The target is an archaeal transcriptional regulator of the PadR family. Its site is a mostly helical surface where aromatic and aliphatic side chains lie among charged ones.

Target sequence: MTQCEMKGFLSFIIMWLVNKKNMTGAEMALELEKRKGSKPSPGTIYPVLKDLKDKGLLSVDENKRYSLTKRGKKELEIHINTFFKTFCDIEEMRSCCHK

The starting design, a 94-residue helical minibinder: SGEAKKKLHKAIDKAVEAKKIVQKTLKIEAKLEDDDDKEKKKKIKKGLKKIKKLMKEIRSLLDSASPALSKNPKYGSMAQRIYLFLSMLSILLQ

This is the structural model for those sequences.
């Protein structure tokens, strides 16, 4: 798996989590630790949060709690349709395996 | 050999099916706004059950075939990507 694929997955799962409940970066790190068994460092999670905020997909309030913007909610719905095609090319593997 | 390749082929087919069910189930879950929407909750639960069953079947096929698949770099790489897919699903579907 490349670093680009891991960033794309982290971006997607952050948007997925925030859609369920508005969260601080610290709360996101704890939830990711619960699900994957290790806690992402601040050097990993906060650059992704900054990128999503700069793209207008997240907003942050005075208590540093992130939420999805209207654009973020639309982008998440699009991502569900395309995420696995972009980052897990299983149909292409099937074609190659037949050869 | 033919048996390990057949198991890899079956694992890939099941992974494609799981991906389709995941996409459908997550779209329903993302649109769940009303705690009283029992029809959507039932569809989500059924989808998750199917996905988890497929994940177990895929892992069993790959674990069984993995020694032989590892001898071929192409097939070994494919197996590792499917294991990663299962890991990503485990993280996402909690």
């Amino acid at each position: 798996m490349t670093q680009c694929e891991m960033k794309g997955f982290l971006s997607f799962i952050i948007m997925w989590l925030v859609n369920k409940k508005n969260m601080t970066g610290a709360e996101m790190a704890l939830e990711l630790e619960k699900r994957k068994g290790s806690k992402p460092s601040p050097g990993t999670i906060y650059p992704v949060l900054k990128d999503l905020k700069d793209k207008g997909l997240l907003s942050v309030d005075e208590n540093k709690r992130y939420s999805l913007t209207k654009r973020g909610k639309k982008e998440l719905e699009i991502h569900i349709n395309t995420f696995f095609k972009t980052f897990c090319d299983i149909e292409e593997m099937r074609s190659c395996c037949h050869k | 050999s033919g048996e390990a390749k057949k198991k890899l082929h079956k694992a890939i087919d099941k992974a494609v099916e799981a991906k389709k069910i995941v996409q459908k189930t997550l779209k329903i879950e993302a649109k769940l706004e009303d705690d009283d929407d029992k029809e959507k909750k039932k569809k989500i639960k059924k989808g998750l059950k199917k996905i988890k069953k497929l994940m177990k079947e895929i892992r069993s096929l790959l674990d069984s075939a993995s020694p032989a698949l590892s001898k071929n770099p192409k097939y070994g790489s494919m197996a590792q990507r499917i294991y990663l897919f299962l890991s990503m699903l485990s993280i996402l579907l909690q």

All structures and outcomes here come from computed models of the interface, with no experiment behind them.

## Lys74Val

What happens with Lys74Val, in the binder's third helix? Predicted binding is essentially unchanged, and the starting design stays. Lys74 hydrogen-bonds to the backbone of target Cys96. Valine's side chain cannot, which suggests the bond matters little, though the mutant's placement is uncertain.

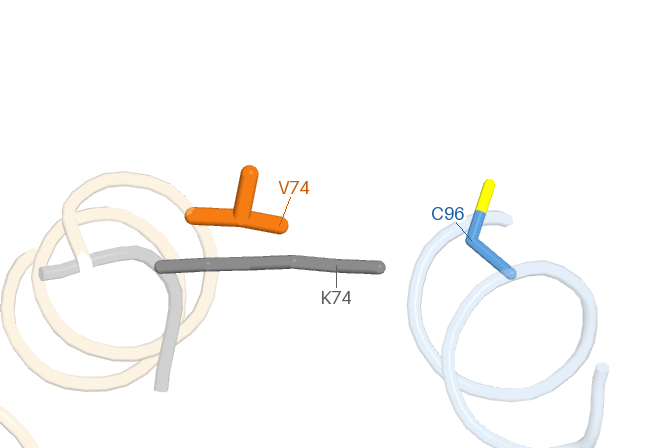
Lys74Val near target Cys96, with the old side chain gray, the new one orange and the target blue. Each close-up shows one of several predicted models, with close polar atoms joined by dashes; the description keeps to bonds found in a majority of the models.

## Leu26Phe + Arg81Tyr + Ile82Val

How does Leu26Phe + Arg81Tyr + Ile82Val fare? Computed binding goes down. Binder Leu26, in the first helix, rests against target Trp16 and Ile80, while Arg81 and Ile82, in the third, touch target Met93. The mutant has no reliable bound model, and no one substitution can be blamed.

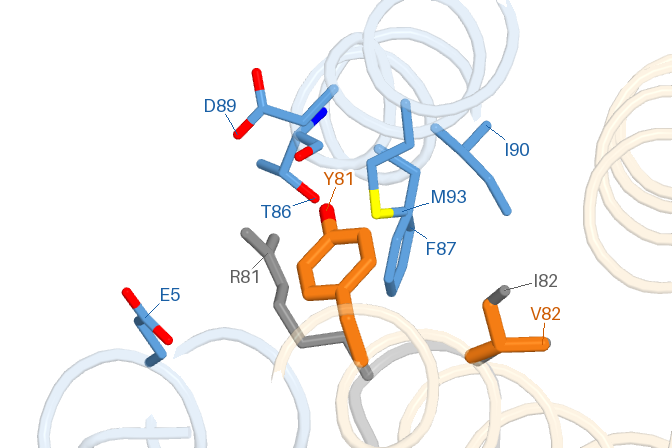
Arg81Tyr + Ile82Val with target Phe87, Asp89, Ile90 and Met93.

## Leu48Lys

Does Leu48Lys, in the second helix, make a difference? Predicted binding is greatly improved, making this the best design so far. The leucine has no consistent target contact, and the lysine sits near target Lys20, a like charge. Elsewhere, the backbone of binder Ala30 gains a hydrogen bond to target Asn19. These contacts do not explain so large a gain.

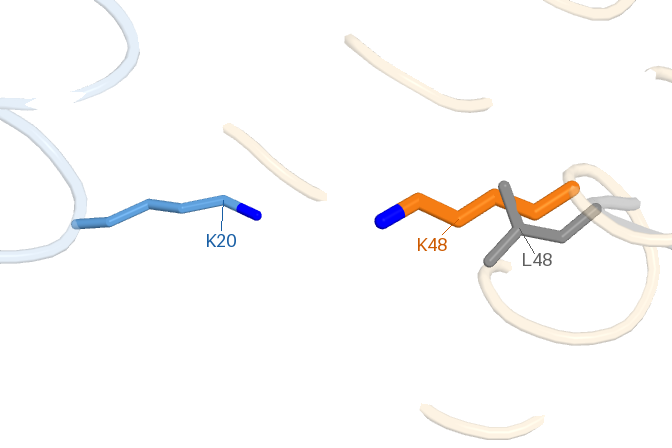
Leu48Lys beside target Lys20.

## Leu92Tyr

What about Leu92Tyr, late in the third helix? It is predicted to be severely damaging. Leu92 nestles among target Phe12, Ile13, Trp16 and Phe84, whereas the mutant cannot be placed with confidence. A larger ring with a polar hydroxyl may fit this hydrophobic patch poorly.

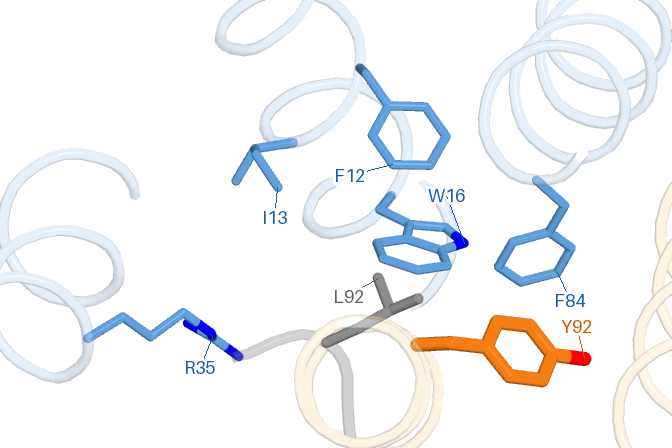
Leu92Tyr among target Phe12, Ile13, Trp16 and Phe84.

## Ile12Met + Val22Trp + Lys27Trp

How does the first helix take Ile12Met + Val22Trp + Lys27Trp? Computed binding goes down sharply. Beforehand, Ile12 meets target Met93, Arg94 and Cys97, Val22 meets target Phe84, and Lys27 hydrogen-bonds to target Asn81. Two tryptophans may crowd the interface, but no dependable structure emerges to show it.

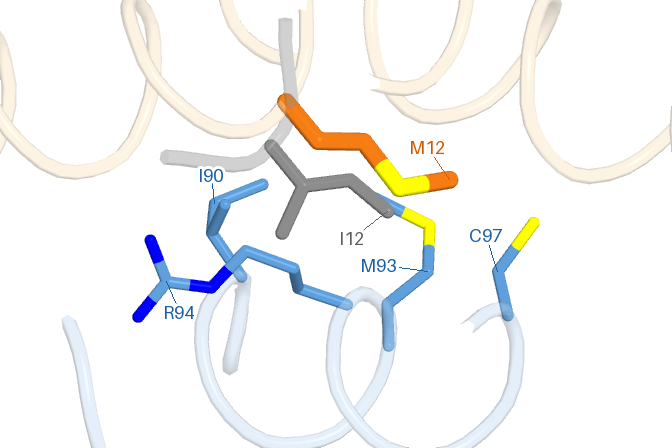
Ile12Met with target Met93, Arg94 and Cys97.

## Ile12Leu

And Ile12Leu on its own? This is predicted to be tolerated, but is not kept. Leucine reaches the same target residues as isoleucine, Met93, Arg94 and Cys97, probably because the two share size and hydrophobicity.

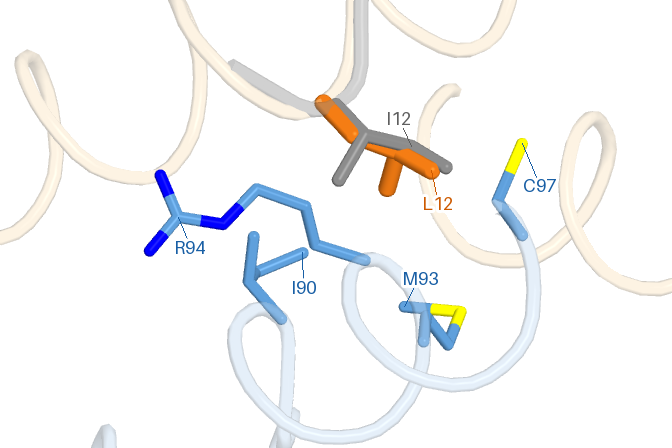
Ile12Leu with target Met93, Arg94 and Cys97.

## Val16Phe + Glu29Gln + Leu92Met

What follows from Val16Phe + Glu29Gln + Leu92Met? Predicted binding is greatly reduced. In the first helix, a ring replaces the valine lying against target Ile90, Glu91 and Arg94, and the charge paired with target Lys20 disappears. The leucine in the hydrophobic patch changes too. Any of these could contribute, and the new contacts are uncertain.

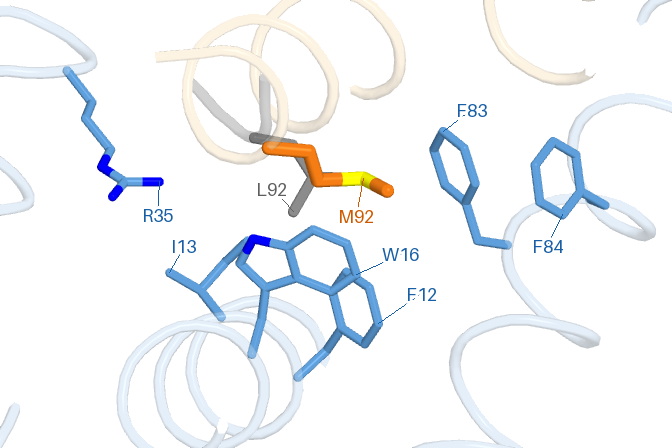
Leu92Met among target Phe12, Ile13, Trp16 and Phe84.

## Ile82Tyr

Where does Ile82Tyr, in the third helix, lead? It is predicted to be very harmful. Ile82 leans on target Met93, and the mutant yields no trustworthy bound arrangement. The space may suit an aliphatic side chain better than a bulky phenol.

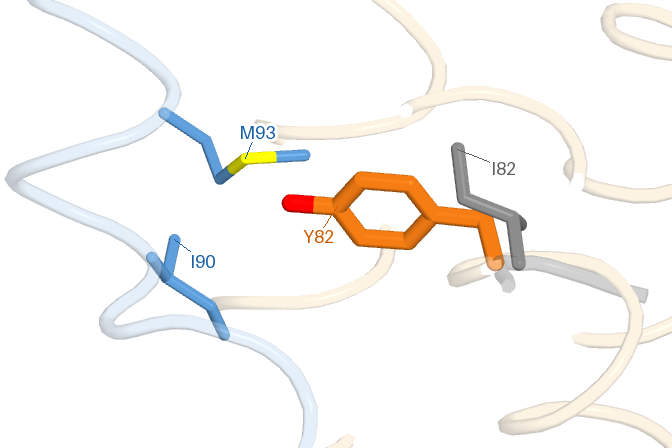
Ile82Tyr beside target Ile90 and Met93.

## Lys5Gln + Lys27Leu + Lys31Arg

What if three first-helix lysines change, as Lys5Gln + Lys27Leu + Lys31Arg? Computed binding goes up, and all three substitutions join Leu48Lys in the best design so far. Position 5 loses its hydrogen bond to the backbone of target Lys99. Position 27 trades target Ile80 and Asn81 for Glu77, while Arg31 keeps the salt bridge to target Glu77 and adds packing against it. Closer packing there may help, though no substitution is tested alone.

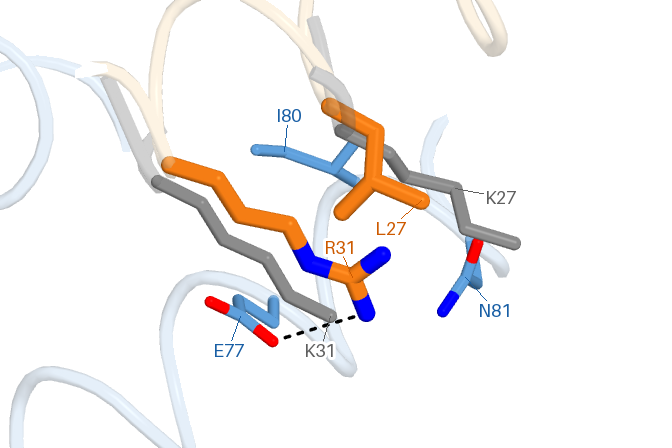
Lys27Leu + Lys31Arg with target Glu77, Ile80 and Asn81.

## Gln94Asp

Does a negative side chain at the binder's tail, Gln94Asp, matter? Predicted binding is about the same, so glutamine stays. It touches target Arg35 and hydrogen-bonds to its backbone, whereas aspartate forms salt bridges with target Lys20 and Arg35. The cost of shedding water may offset that attraction.

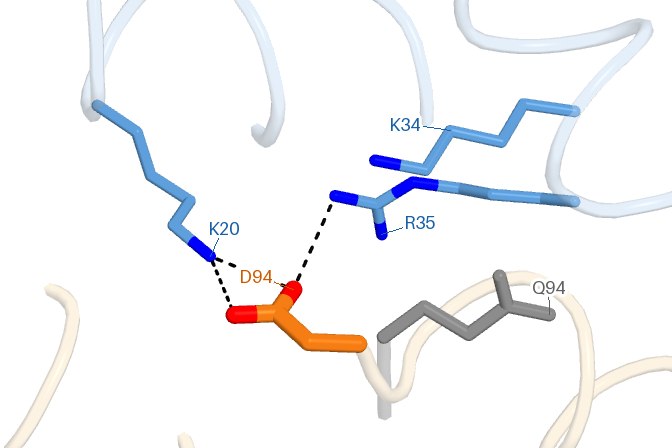
Gln94Asp with target Lys20, Lys34 and Arg35.

## His9Met

What does His9Met do in the first helix? It is predicted to be harmless, and is not carried forward. Methionine keeps histidine's contact with target His98 and adds Cys97, but binder Ile12 loses that same cysteine, so the changes may cancel.

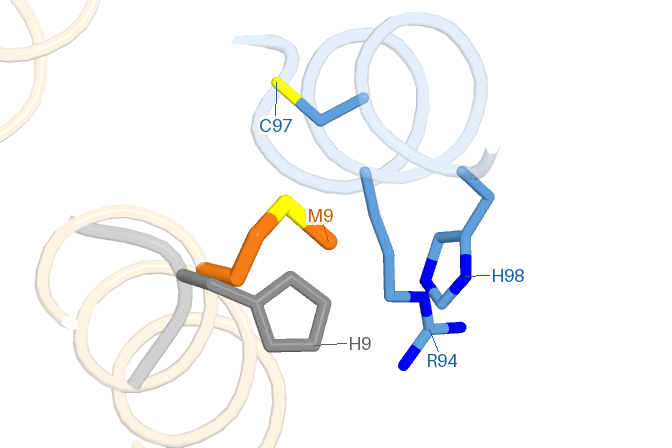
His9Met near target Cys97 and His98.

## Arg81Thr

How does the third helix respond to Arg81Thr? Computed binding holds steady, and arginine remains. Threonine gives up a hydrogen bond to the backbone of target Phe87 but still touches target Met93, suggesting that the bond is dispensable.

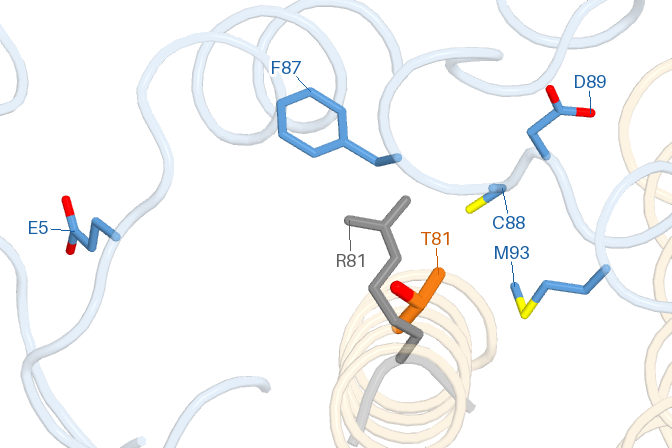
Arg81Thr with target Phe87, Asp89 and Met93.

## Met88Lys

What comes of adding a charge to that helix with Met88Lys? The substitution is predicted to be tolerated, though it is not adopted. Methionine lies against target Phe9, Phe83 and Phe87, and lysine retains Phe9 and Phe87. Its long hydrocarbon stem plausibly stands in for methionine.

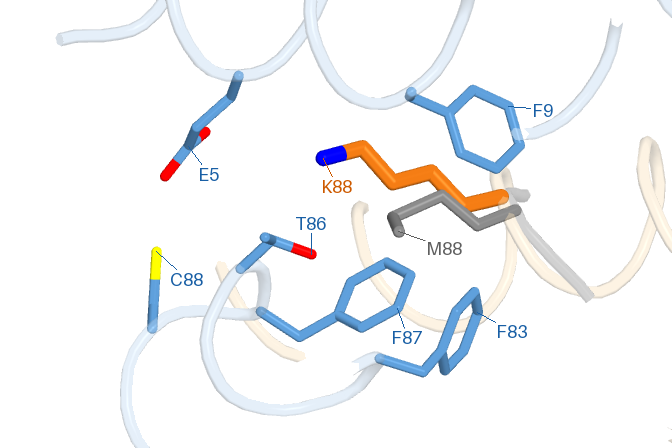
Met88Lys among target Phe9, Phe83 and Phe87.

## Val22Gly

What happens when Val22Gly removes a first-helix side chain? The change is predicted to be strongly advantageous, and the mutant becomes the best design so far. Valine presses on target Phe84, which glycine only grazes. Binder Lys19 now hydrogen-bonds to the backbones of target Phe84 and Phe87, while a few other first-helix contacts lapse. Glycine usually destabilizes helices, but here the freed space may let the partners settle together better.

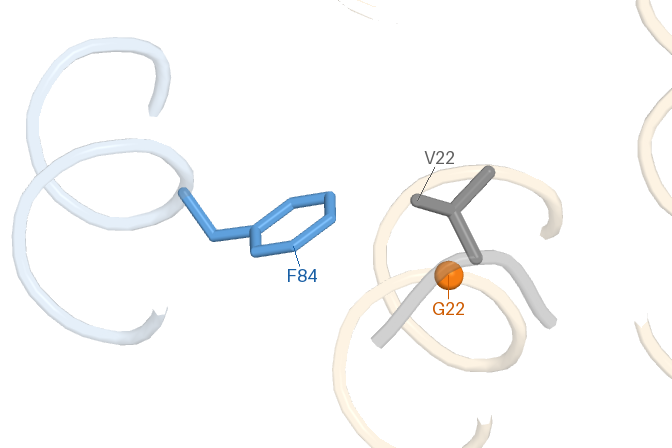
Val22Gly beside target Phe84.

## Phe85Val

And a smaller side chain in the third helix, Phe85Val? Predicted binding is reduced. The binder's ring touches target Phe83, Phe84, Phe87 and Ile90, while valine reaches only Phe87. Binder Lys19 also loses its bond to that residue's backbone. Valine probably leaves this aromatic cluster underfilled.

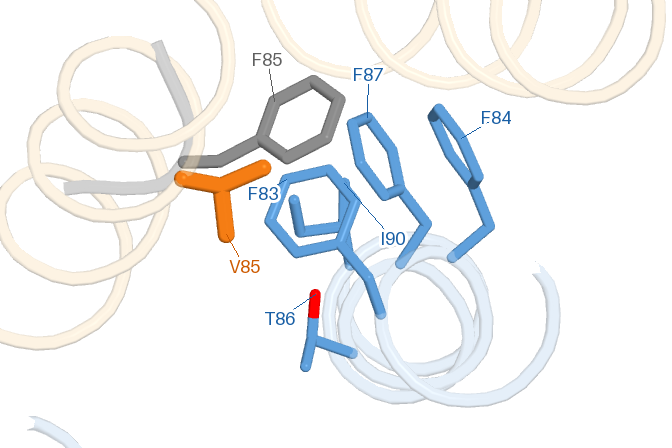
Phe85Val among target Phe83, Phe84, Phe87 and Ile90.

## Lys74Met

Does Lys74Met shift anything? Computed binding stays level, and lysine is retained. By now Lys74 only brushes target Cys96, and methionine makes no lasting contact. As with valine earlier, the result suggests a peripheral position.

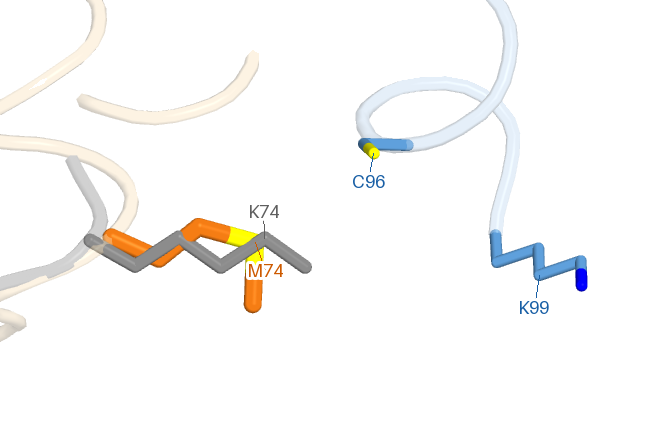
Lys74Met near target Cys96 and Lys99.

## Gln94Glu

What of a longer acid at the tail, Gln94Glu? It is predicted to be harmless, and is not kept. Glutamate lies against target Arg35 as glutamine does, and its charge brings no new salt bridge.

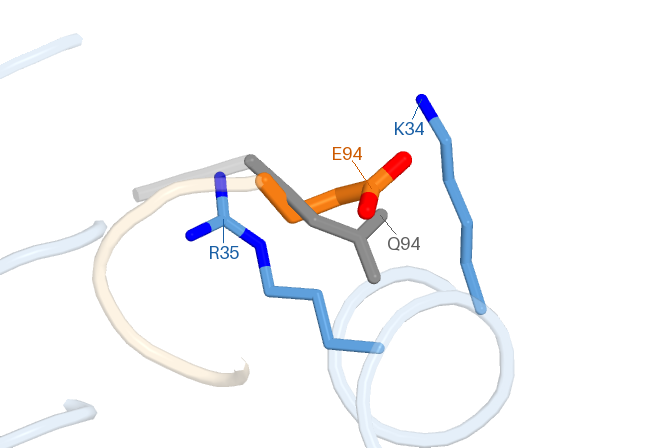
Gln94Glu near target Lys34 and Arg35.

## Glu29Met

How does Glu29Met, in the first helix, compare? Predicted binding is roughly unchanged, so glutamate stays. Methionine preserves the contact with target Trp16 but loses the salt bridge to target Lys20. Binder Lys48 also ceases to lie near that lysine, so lost attraction and relieved repulsion may balance.

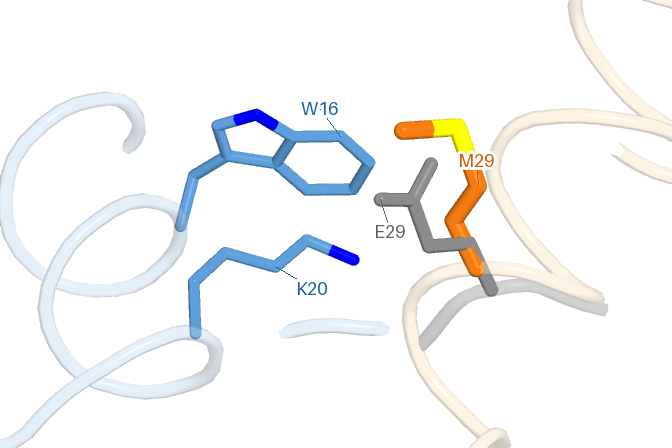
Glu29Met with target Trp16 and Lys20.

## What the predictions favor

The best design overall carries Lys5Gln + Val22Gly + Lys27Leu + Lys31Arg + Leu48Lys. Its interface is modelled with confidence, and its predicted binding is greatly improved over the start.

Its sequence: SGEAQKKLHKAIDKAVEAKKIGQKTLLIEARLEDDDDKEKKKKIKKGKKKIKKLMKEIRSLLDSASPALSKNPKYGSMAQRIYLFLSMLSILLQ

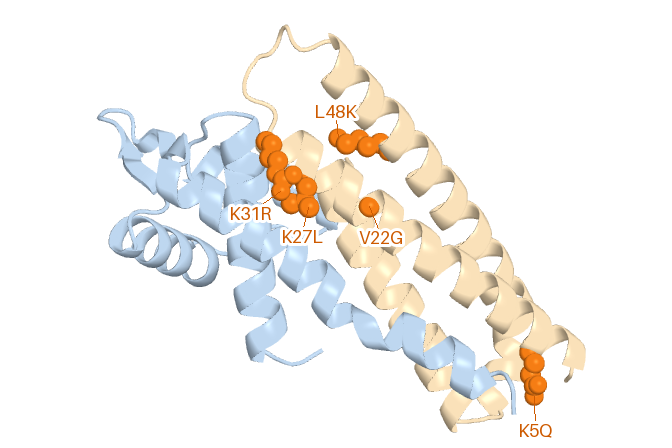
The final complex, with the target pale blue, the binder pale orange and side chains that differ from the start as orange spheres.

The predictions favor a hydrophobic face built from the binder's first and third helices. It has an aromatic ring at position 85 among target Phe83, Phe84 and Phe87, leucine at 92 against target Phe12 and Trp16, and isoleucine at 82 beside target Met93. Position 12 accepts isoleucine or leucine. Binder Val16 and Leu26 extend this face, though neither is varied alone.

Around that core, the models prefer glycine at 22, with binder Lys19 reaching the target backbone, and lysine at 48, for reasons the contacts leave open. Binder Leu27 and Arg31, beside target Glu77, are favored as a group with Gln5. Positions 9, 29, 74, 81, 88 and 94 tolerate the substitutions tried, and extra salt bridges at the tail bring no predicted gain. The predictions argue against tyrosine at 82 or 92, against shrinking 85 to valine and, less specifically, against combinations that put large aromatic side chains on the first helix's contact face.